Residue replacements in a minibinder against GreA

The target is transcription elongation factor GreA from Olsenella.

Target sequence: MENVEPDVNIMSKASYKRLEERLAQLEDVERPKIVAEIQRAREHGDLSENSEYDAAREAQRQNESLISELRSQLANARIIEGNADAVSLDDEVELEDGAGERETITIVSTAEVDVLENRISNASPLGAALFNHSVGDTVSYVMPSGKRESVKIVSIKHRDQGDDRSL

Starting binder sequence: SKERYLRMFFYIPYDEEEDKERAARILKKLEESDGEDDEEIMKEFLKFAEKVLKKEKKKEKKKQ

Predicted complex (target, then binder):
């Protein structure tokens, strides 16, 4: 008897901690900042024509969506010691296809998806195939036409290693 | 390049069969194109992709 285990997120302890730290930053730093931006925009009086207010509300929606997704992934996490780091939210993933061509994509929340910038969610065919896999894995996905394609994971760069995050 | 354009079709979460069929039709146009129309075909795809992503964002709101 085989049961499908949806929503289990296998990750290293290091990856869990990185996601936990990002969640804390979104909740403790970004959320209050966005609330203040909304409050400043409201002081202009006319909210129906206030582009500053509209931008702040969009930022709020994006931040809350990301918080929700991170909470879900952390709540469903299964930490496995000794495992290589796996693809998770916010990772930059370098791929290689069968022809040897390489491309870098970033796994983001649905609110942050940007097709032209190669920012995809784990709900997409490519994103779903990559999620929870490690460097050296070959993953496959199904084209809209039904054709199956494969790529190899060459490298993973985690968000907390970004240079513009220096303290 | 055309290979990058083709890969972009895998960036979109296609939940509904109607959306999968629409994506397949646009993909076929791109595969059959000589390259002259590739940018216009991709504009059609990106408009379609925005609609699909908007539906996906709506589904995320329901989970809250």

Every structure and outcome here is a computed prediction, unconfirmed by experiment.

With leucine 53 to serine and lysine 57 to methionine in place, the binder is predicted to underperform the starting design, which remains the incumbent until a step improves on it. In the third helix, Ser53 loses most of leucine's packing on target Val113, and position 57 shifts from target Ala111 to Thr110. Lost hydrophobic contact is a plausible cause.

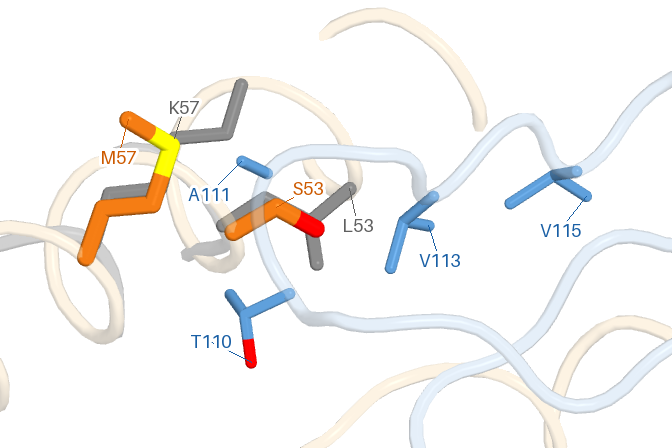
Leucine 53 to serine and lysine 57 to methionine near target Thr110 and Val113, with old side chains gray, new ones orange and target residues blue. Only one of the repeated predictions is pictured each time, with dashes for its possible hydrogen bonds; some don't hold up in repeat predictions, and the text doesn't count them.

Given arginine 4 to leucine and lysine 57 to arginine, the binder is expected to bind about as before. In the first helix, Leu4 gives up a salt bridge to target Glu103, while Arg57 hydrogen-bonds to the target backbone at Thr110, Ala111 and Val113. The effects may cancel, or both may be small.

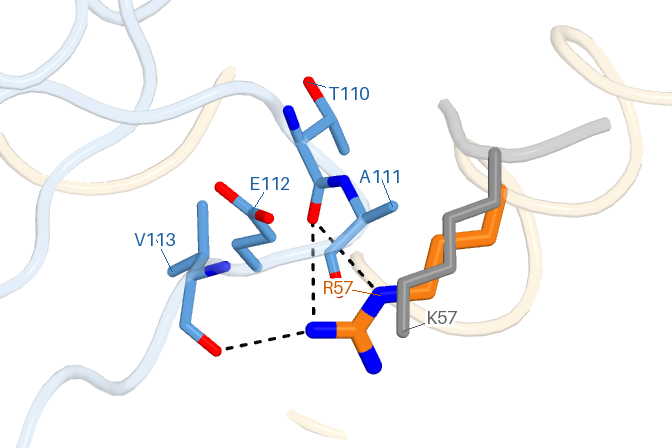
Lysine 57 to arginine near target Thr110, Ala111 and Val113.

For glutamate 31 to asparagine with leucine 46 to isoleucine, predicted binding is down. Glu31 only grazes target Met143, whereas Leu46 rests against target Val115 and Leu116. Ile46 keeps only Leu116, suggesting that its branching fits this patch less well.

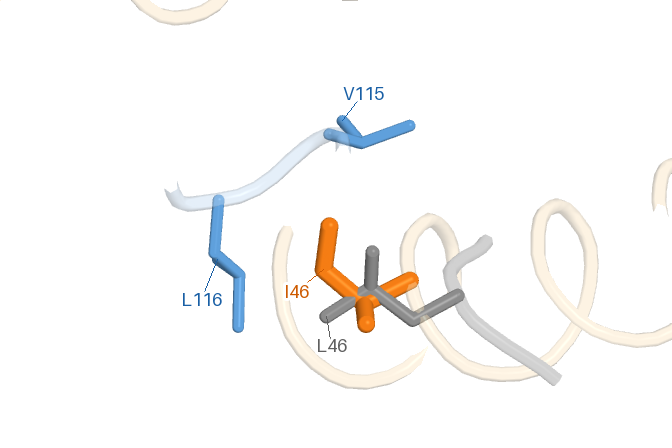
Leucine 46 to isoleucine near target Val115 and Leu116.

Introduced together, arginine 7 to serine, phenylalanine 9 to histidine and lysine 20 to glutamate produce a large predicted loss. The binder cannot be placed reliably, so its new contacts are unknown. Removal of Arg7 is the likeliest cause, since it forms salt bridges with target Asp97 and Glu103, while Phe9 and Lys20 contribute little contact.

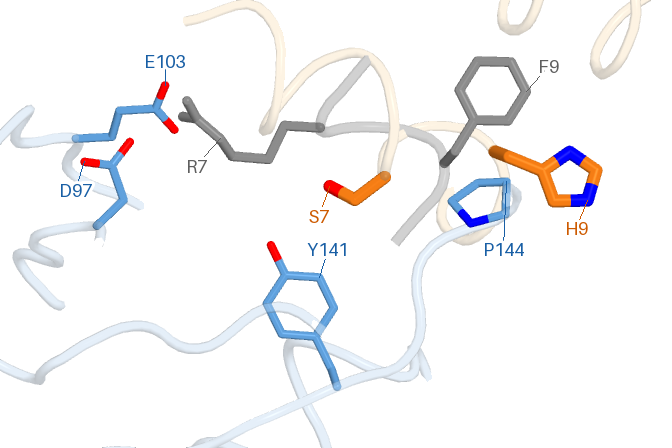
Arginine 7 to serine and phenylalanine 9 to histidine, with target Asp97, Glu103, Tyr141 and Pro144.

The variant with glutamate 3 to arginine and isoleucine 12 to valine is predicted to bind far more tightly, and it becomes the incumbent. Arg3 turns an unengaged acidic position into a salt-bridge partner for target Asp97. In the loop, Val12 merely brushes target Val115, Ser124 and Pro125, as isoleucine does. This step alone cannot divide the credit.

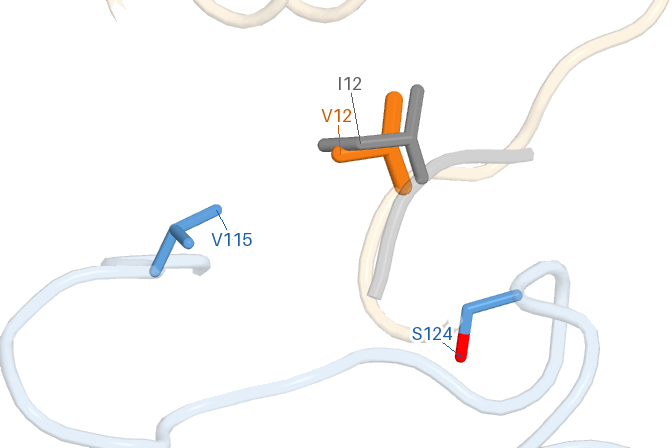
Isoleucine 12 to valine near target Val115 and Ser124.

As long as phenylalanine 10 to alanine is included, the binder is expected to outbind the incumbent, so the replacement is kept. Ala10 sheds most of the ring's contacts but retains packing on target Tyr141 and a backbone hydrogen bond with target Leu126. Binder Arg7 now reaches target Leu126, and binder Phe9 and Ala23 reach target Pro144, so the smaller residue may let its neighbors settle closer.

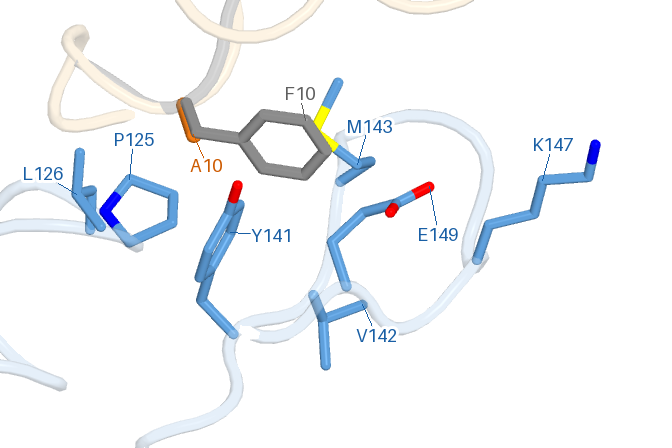
Phenylalanine 10 to alanine near target Leu126, Tyr141 and Met143.

With serine 1 to alanine, arginine 4 to serine and alanine 10 to leucine, the modelled binder underperforms the incumbent. Position 1 has little contact to lose, but Ser4 forfeits polar bonds to target Glu103, Leu116 and Asn118. Leu10 adds contact with target Met143 while binder Arg7 leaves target Leu126. The lost bonds or the added bulk could be responsible.

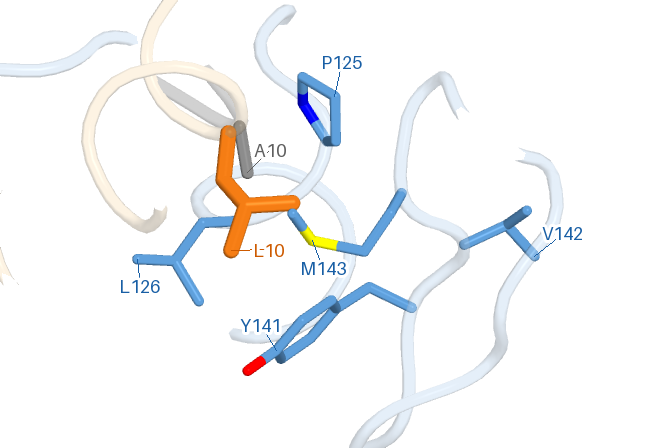
Alanine 10 to leucine near target Leu126, Tyr141 and Met143.

Given serine 1 to asparagine, methionine 8 to lysine and glutamate 60 to leucine, the binder is expected to bind no differently. Asn1 hydrogen-bonds to target Glu101, Lys8 bonds to target Val115 and Asn118, and Leu60 removes a like charge near target Glu69. Binder Arg3 and Arg4 lose polar contacts, possibly offsetting these gains.

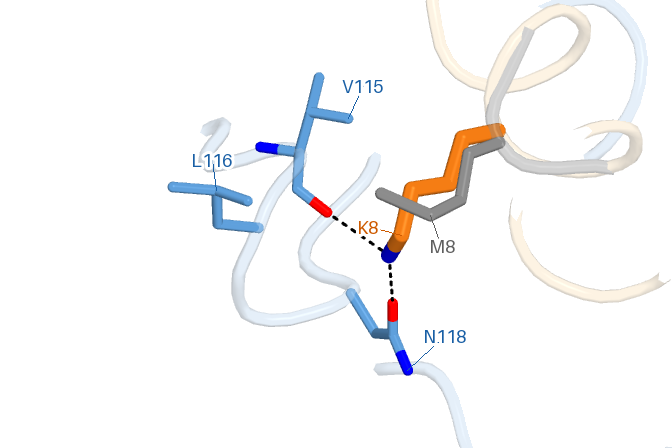
Methionine 8 to lysine near target Val115, Leu116 and Asn118.

For glutamate 56 to lysine, predicted binding is flat. Lys56 lies more fully against target Thr110, while binder Tyr11 loses its hydrogen bond to target Asn118.

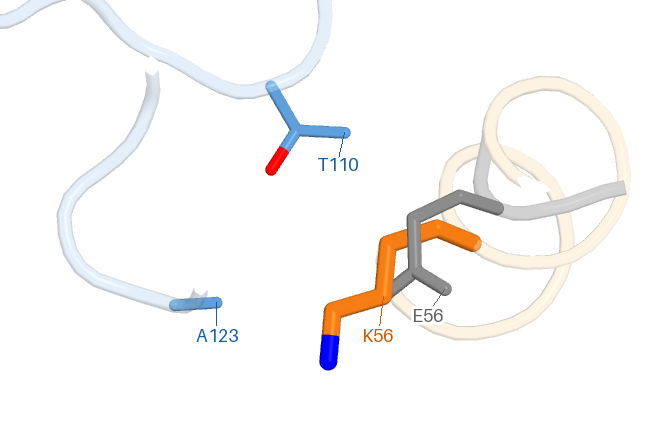
Glutamate 56 to lysine near target Thr110 and Ala123.

Introduced into the incumbent, arginine 4 to histidine and glutamate 56 to glutamine produce no net change in computed binding. His4 trades arginine's polar network for a hydrogen bond to target Glu103, and Gln56 meets target Thr110. The full Arg4 network appears dispensable.

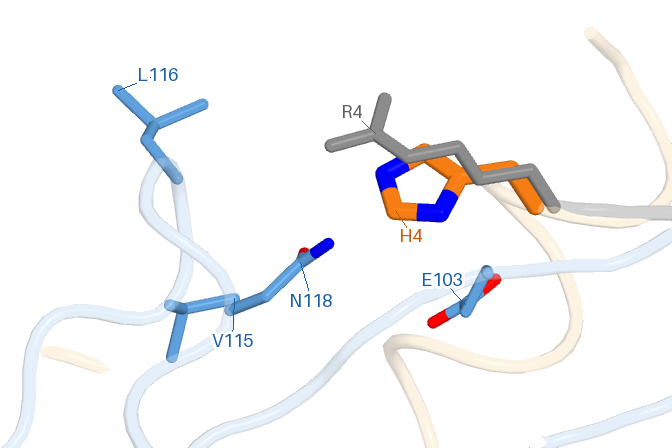
Arginine 4 to histidine near target Glu103, Leu116 and Asn118.

The arginine 3 to serine variant is predicted to bind about as well as the incumbent, despite losing salt bridges to target Asp97 and Glu101. This points to Val12 as the likelier source of the earlier large gain, although its light contacts do not explain why.

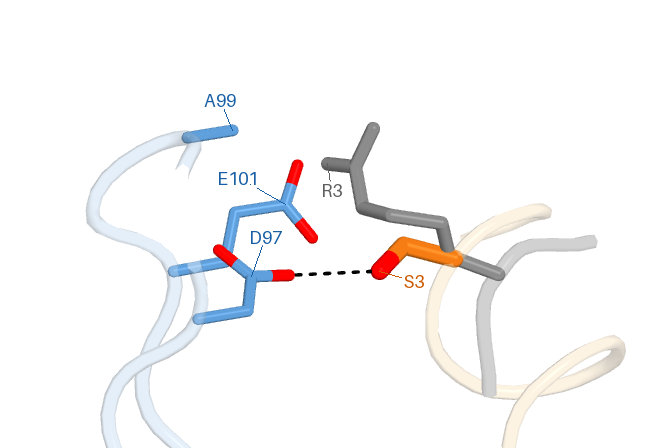
Arginine 3 to serine near target Asp97 and Glu101.

With proline 13 to alanine included, the binder is expected to track the incumbent closely. Both loop residues sit against target Ala123, so the proline ring seems unnecessary.

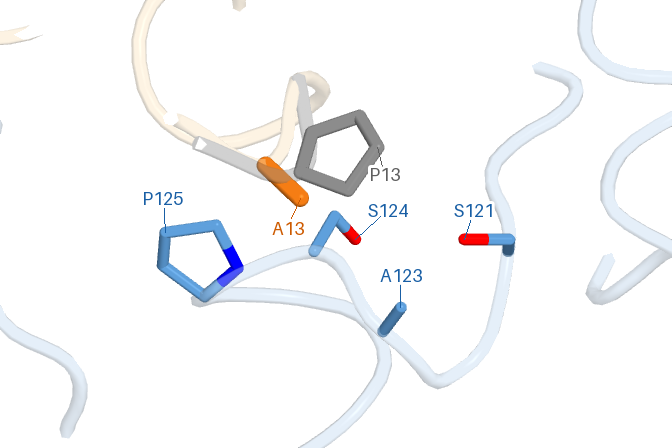
Proline 13 to alanine near target Ala123 and Ser124.

With alanine 10 to tyrosine and tyrosine 11 to phenylalanine in place, the binder falls far below the incumbent in predicted binding. Phe11 keeps the ring's packing, including on target Val115, Ile120 and Leu126, but lacks the hydroxyl that bonds to target Glu103 and Asn118. Tyr10 restores bulk against target Tyr141 and Met143. Both replacements may contribute.

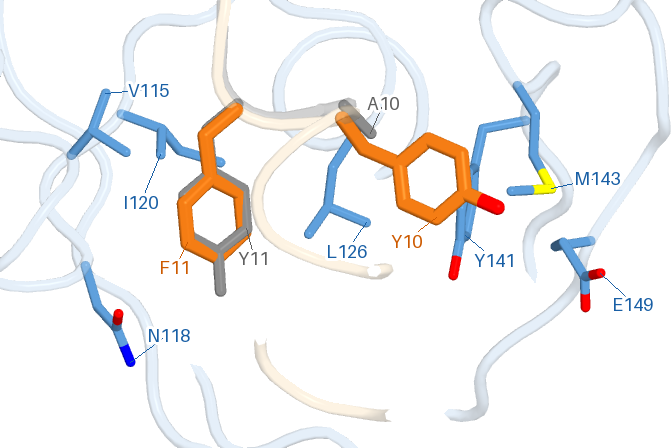
Alanine 10 to tyrosine and tyrosine 11 to phenylalanine near target Asn118, Leu126 and Tyr141.

Given valine 12 to isoleucine and alanine 23 to arginine, the binder is expected to bind worse. Ile12 makes the same glancing contacts as valine, and Arg23 stays on target Pro144 while binder Ala24 loses it. The result fits a preference for Val12, though crowding by Arg23 could also explain it.

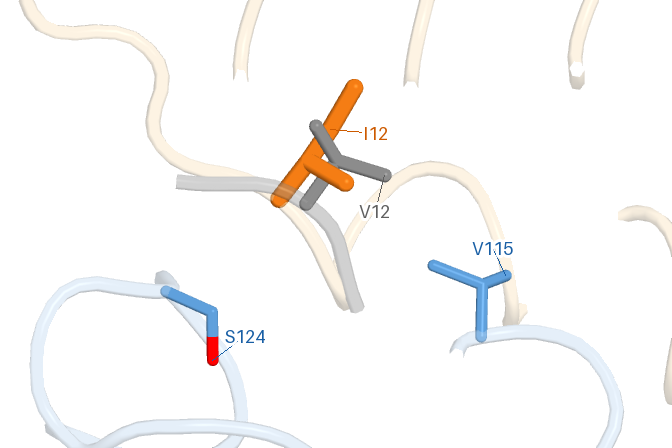
Valine 12 to isoleucine near target Val115 and Ser124.

For serine 1 to histidine, proline 13 to threonine and leucine 27 to tyrosine, computed binding is flat. His1 makes no lasting contact, Thr13 bonds to the backbone of target Ala123, and Tyr27 extends from target Met143 to Pro144 and Ser145. Binder Arg3 and Arg4 lose polar contacts, perhaps balancing the additions.

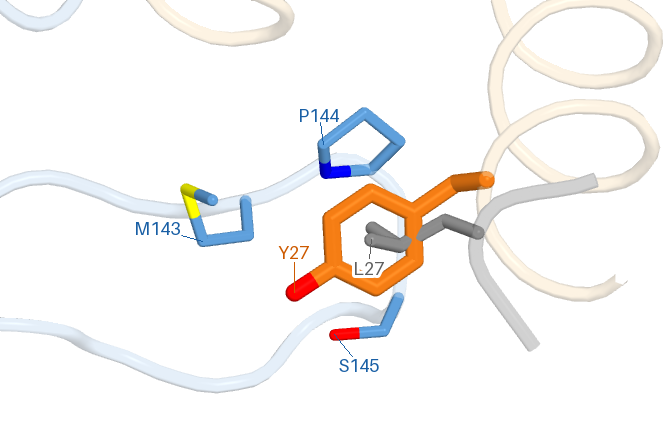
Leucine 27 to tyrosine near target Met143, Pro144 and Ser145.

Introduced together, proline 13 to isoleucine and glutamate 56 to glutamine produce no net predicted change. Ile13 covers target Ser124 as well as Ala123, while Gln56 only skims target Thr110. Position 13 again appears tolerant.

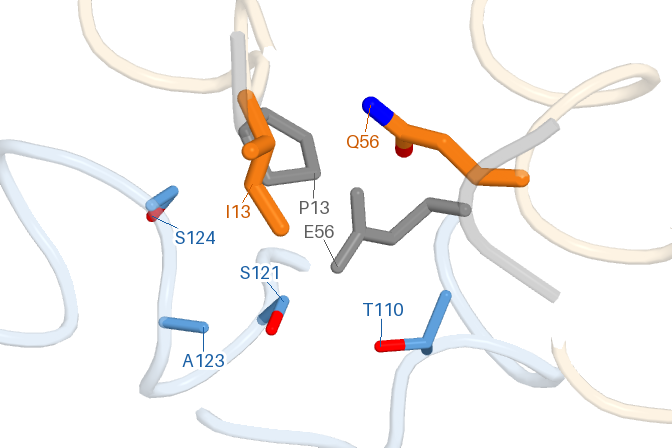
Proline 13 to isoleucine and glutamate 56 to glutamine near target Thr110, Ala123 and Ser124.

The variant with arginine 7 to glutamine and alanine 10 to methionine is predicted to bind less tightly than the incumbent. Neutral Gln7 cannot keep the salt bridges to target Asp97 and Glu103. Met10 preserves the backbone bond and adds packing on target Leu126. Lost charge and renewed bulk are both plausible causes.

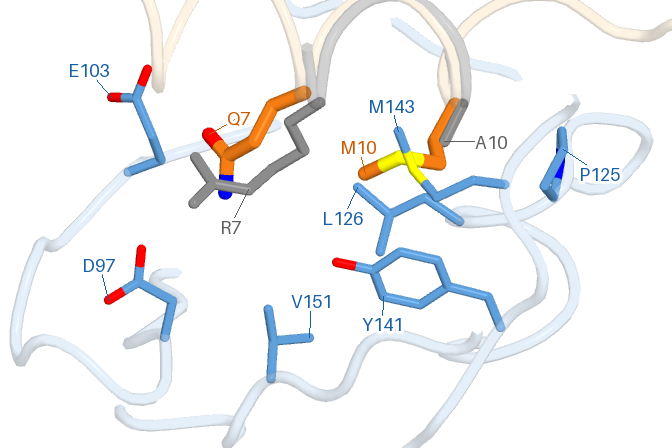
Arginine 7 to glutamine and alanine 10 to methionine near target Asp97, Glu103 and Leu126.

As long as lysine 20 to isoleucine, leucine 53 to isoleucine and lysine 57 to alanine are included, the binder is expected to outbind the incumbent, and all three are carried forward. In the second helix, Ile20 rests on target Pro144, which lysine hardly reaches. Ile53 keeps target Val113, Ala57 keeps target Thr110 and Ala111, and binder Glu60 gains a hydrogen bond to that threonine. Nonpolar side chains may suit these uncharged surfaces better than lysine, but no replacement is tested alone.

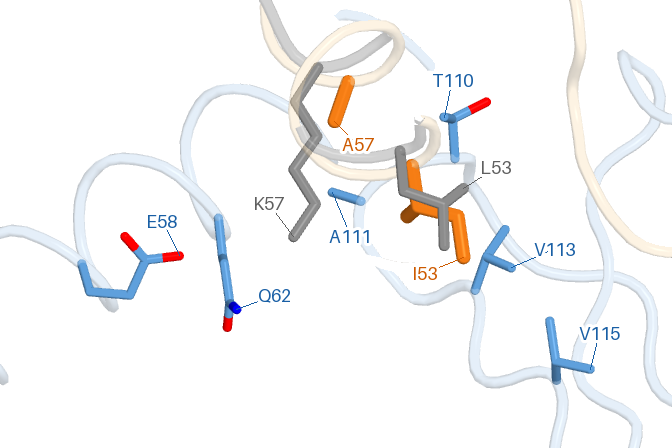
Leucine 53 to isoleucine and lysine 57 to alanine near target Thr110, Ala111 and Val113.

With leucine 27 to isoleucine in place, the binder is predicted to match the incumbent, so leucine stays. Contact shifts from target Met143 to Pro144 and Ser145, and binder Arg4 loses its salt bridge to target Glu103 without evident cost.

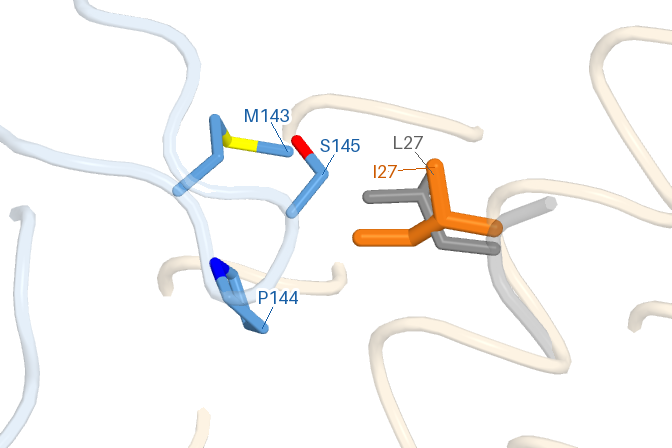
Leucine 27 to isoleucine near target Met143, Pro144 and Ser145.

The best design differs from the start by Arg3, Ala10, Val12, Ile20, Ile53 and Ala57. It is predicted to bind far better, and its interface is modelled with confidence.

Final binder sequence: SKRRYLRMFAYVPYDEEEDIERAARILKKLEESDGEDDEEIMKEFLKFAEKVIKKEAKKEKKKQ

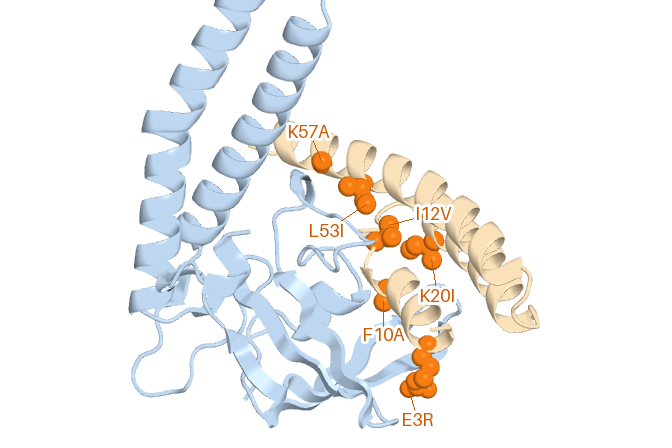
The final complex, with the target pale blue, the binder pale orange and the replaced side chains as orange spheres.

The predictions favor a binder anchored by its first helix. It places a positive Arg7 against target Asp97 and Glu103, a small residue at position 10 with its backbone bonded to target Leu126, and Tyr11 with its ring on target Val115, Ile120 and Leu126 and its hydroxyl at Glu103. Valine appears preferable to isoleucine at binder position 12. Around this core, the favored side chains are nonpolar: Ile20 and Ala23 on target Pro144, Leu46 on target Val115 and Leu116, Ile53 on target Val113, and Ala57 on target Thr110 and Ala111.

Binder positions 3, 13, 27 and 56 tolerate the replacements tried, and extra contacts there bring no predicted gain. The predictions disfavor bulk at position 10 and, on the evidence of combined replacements only, loss of the charge at 7, loss of the hydroxyl at 11, arginine at 23, isoleucine at 46 and serine at 53.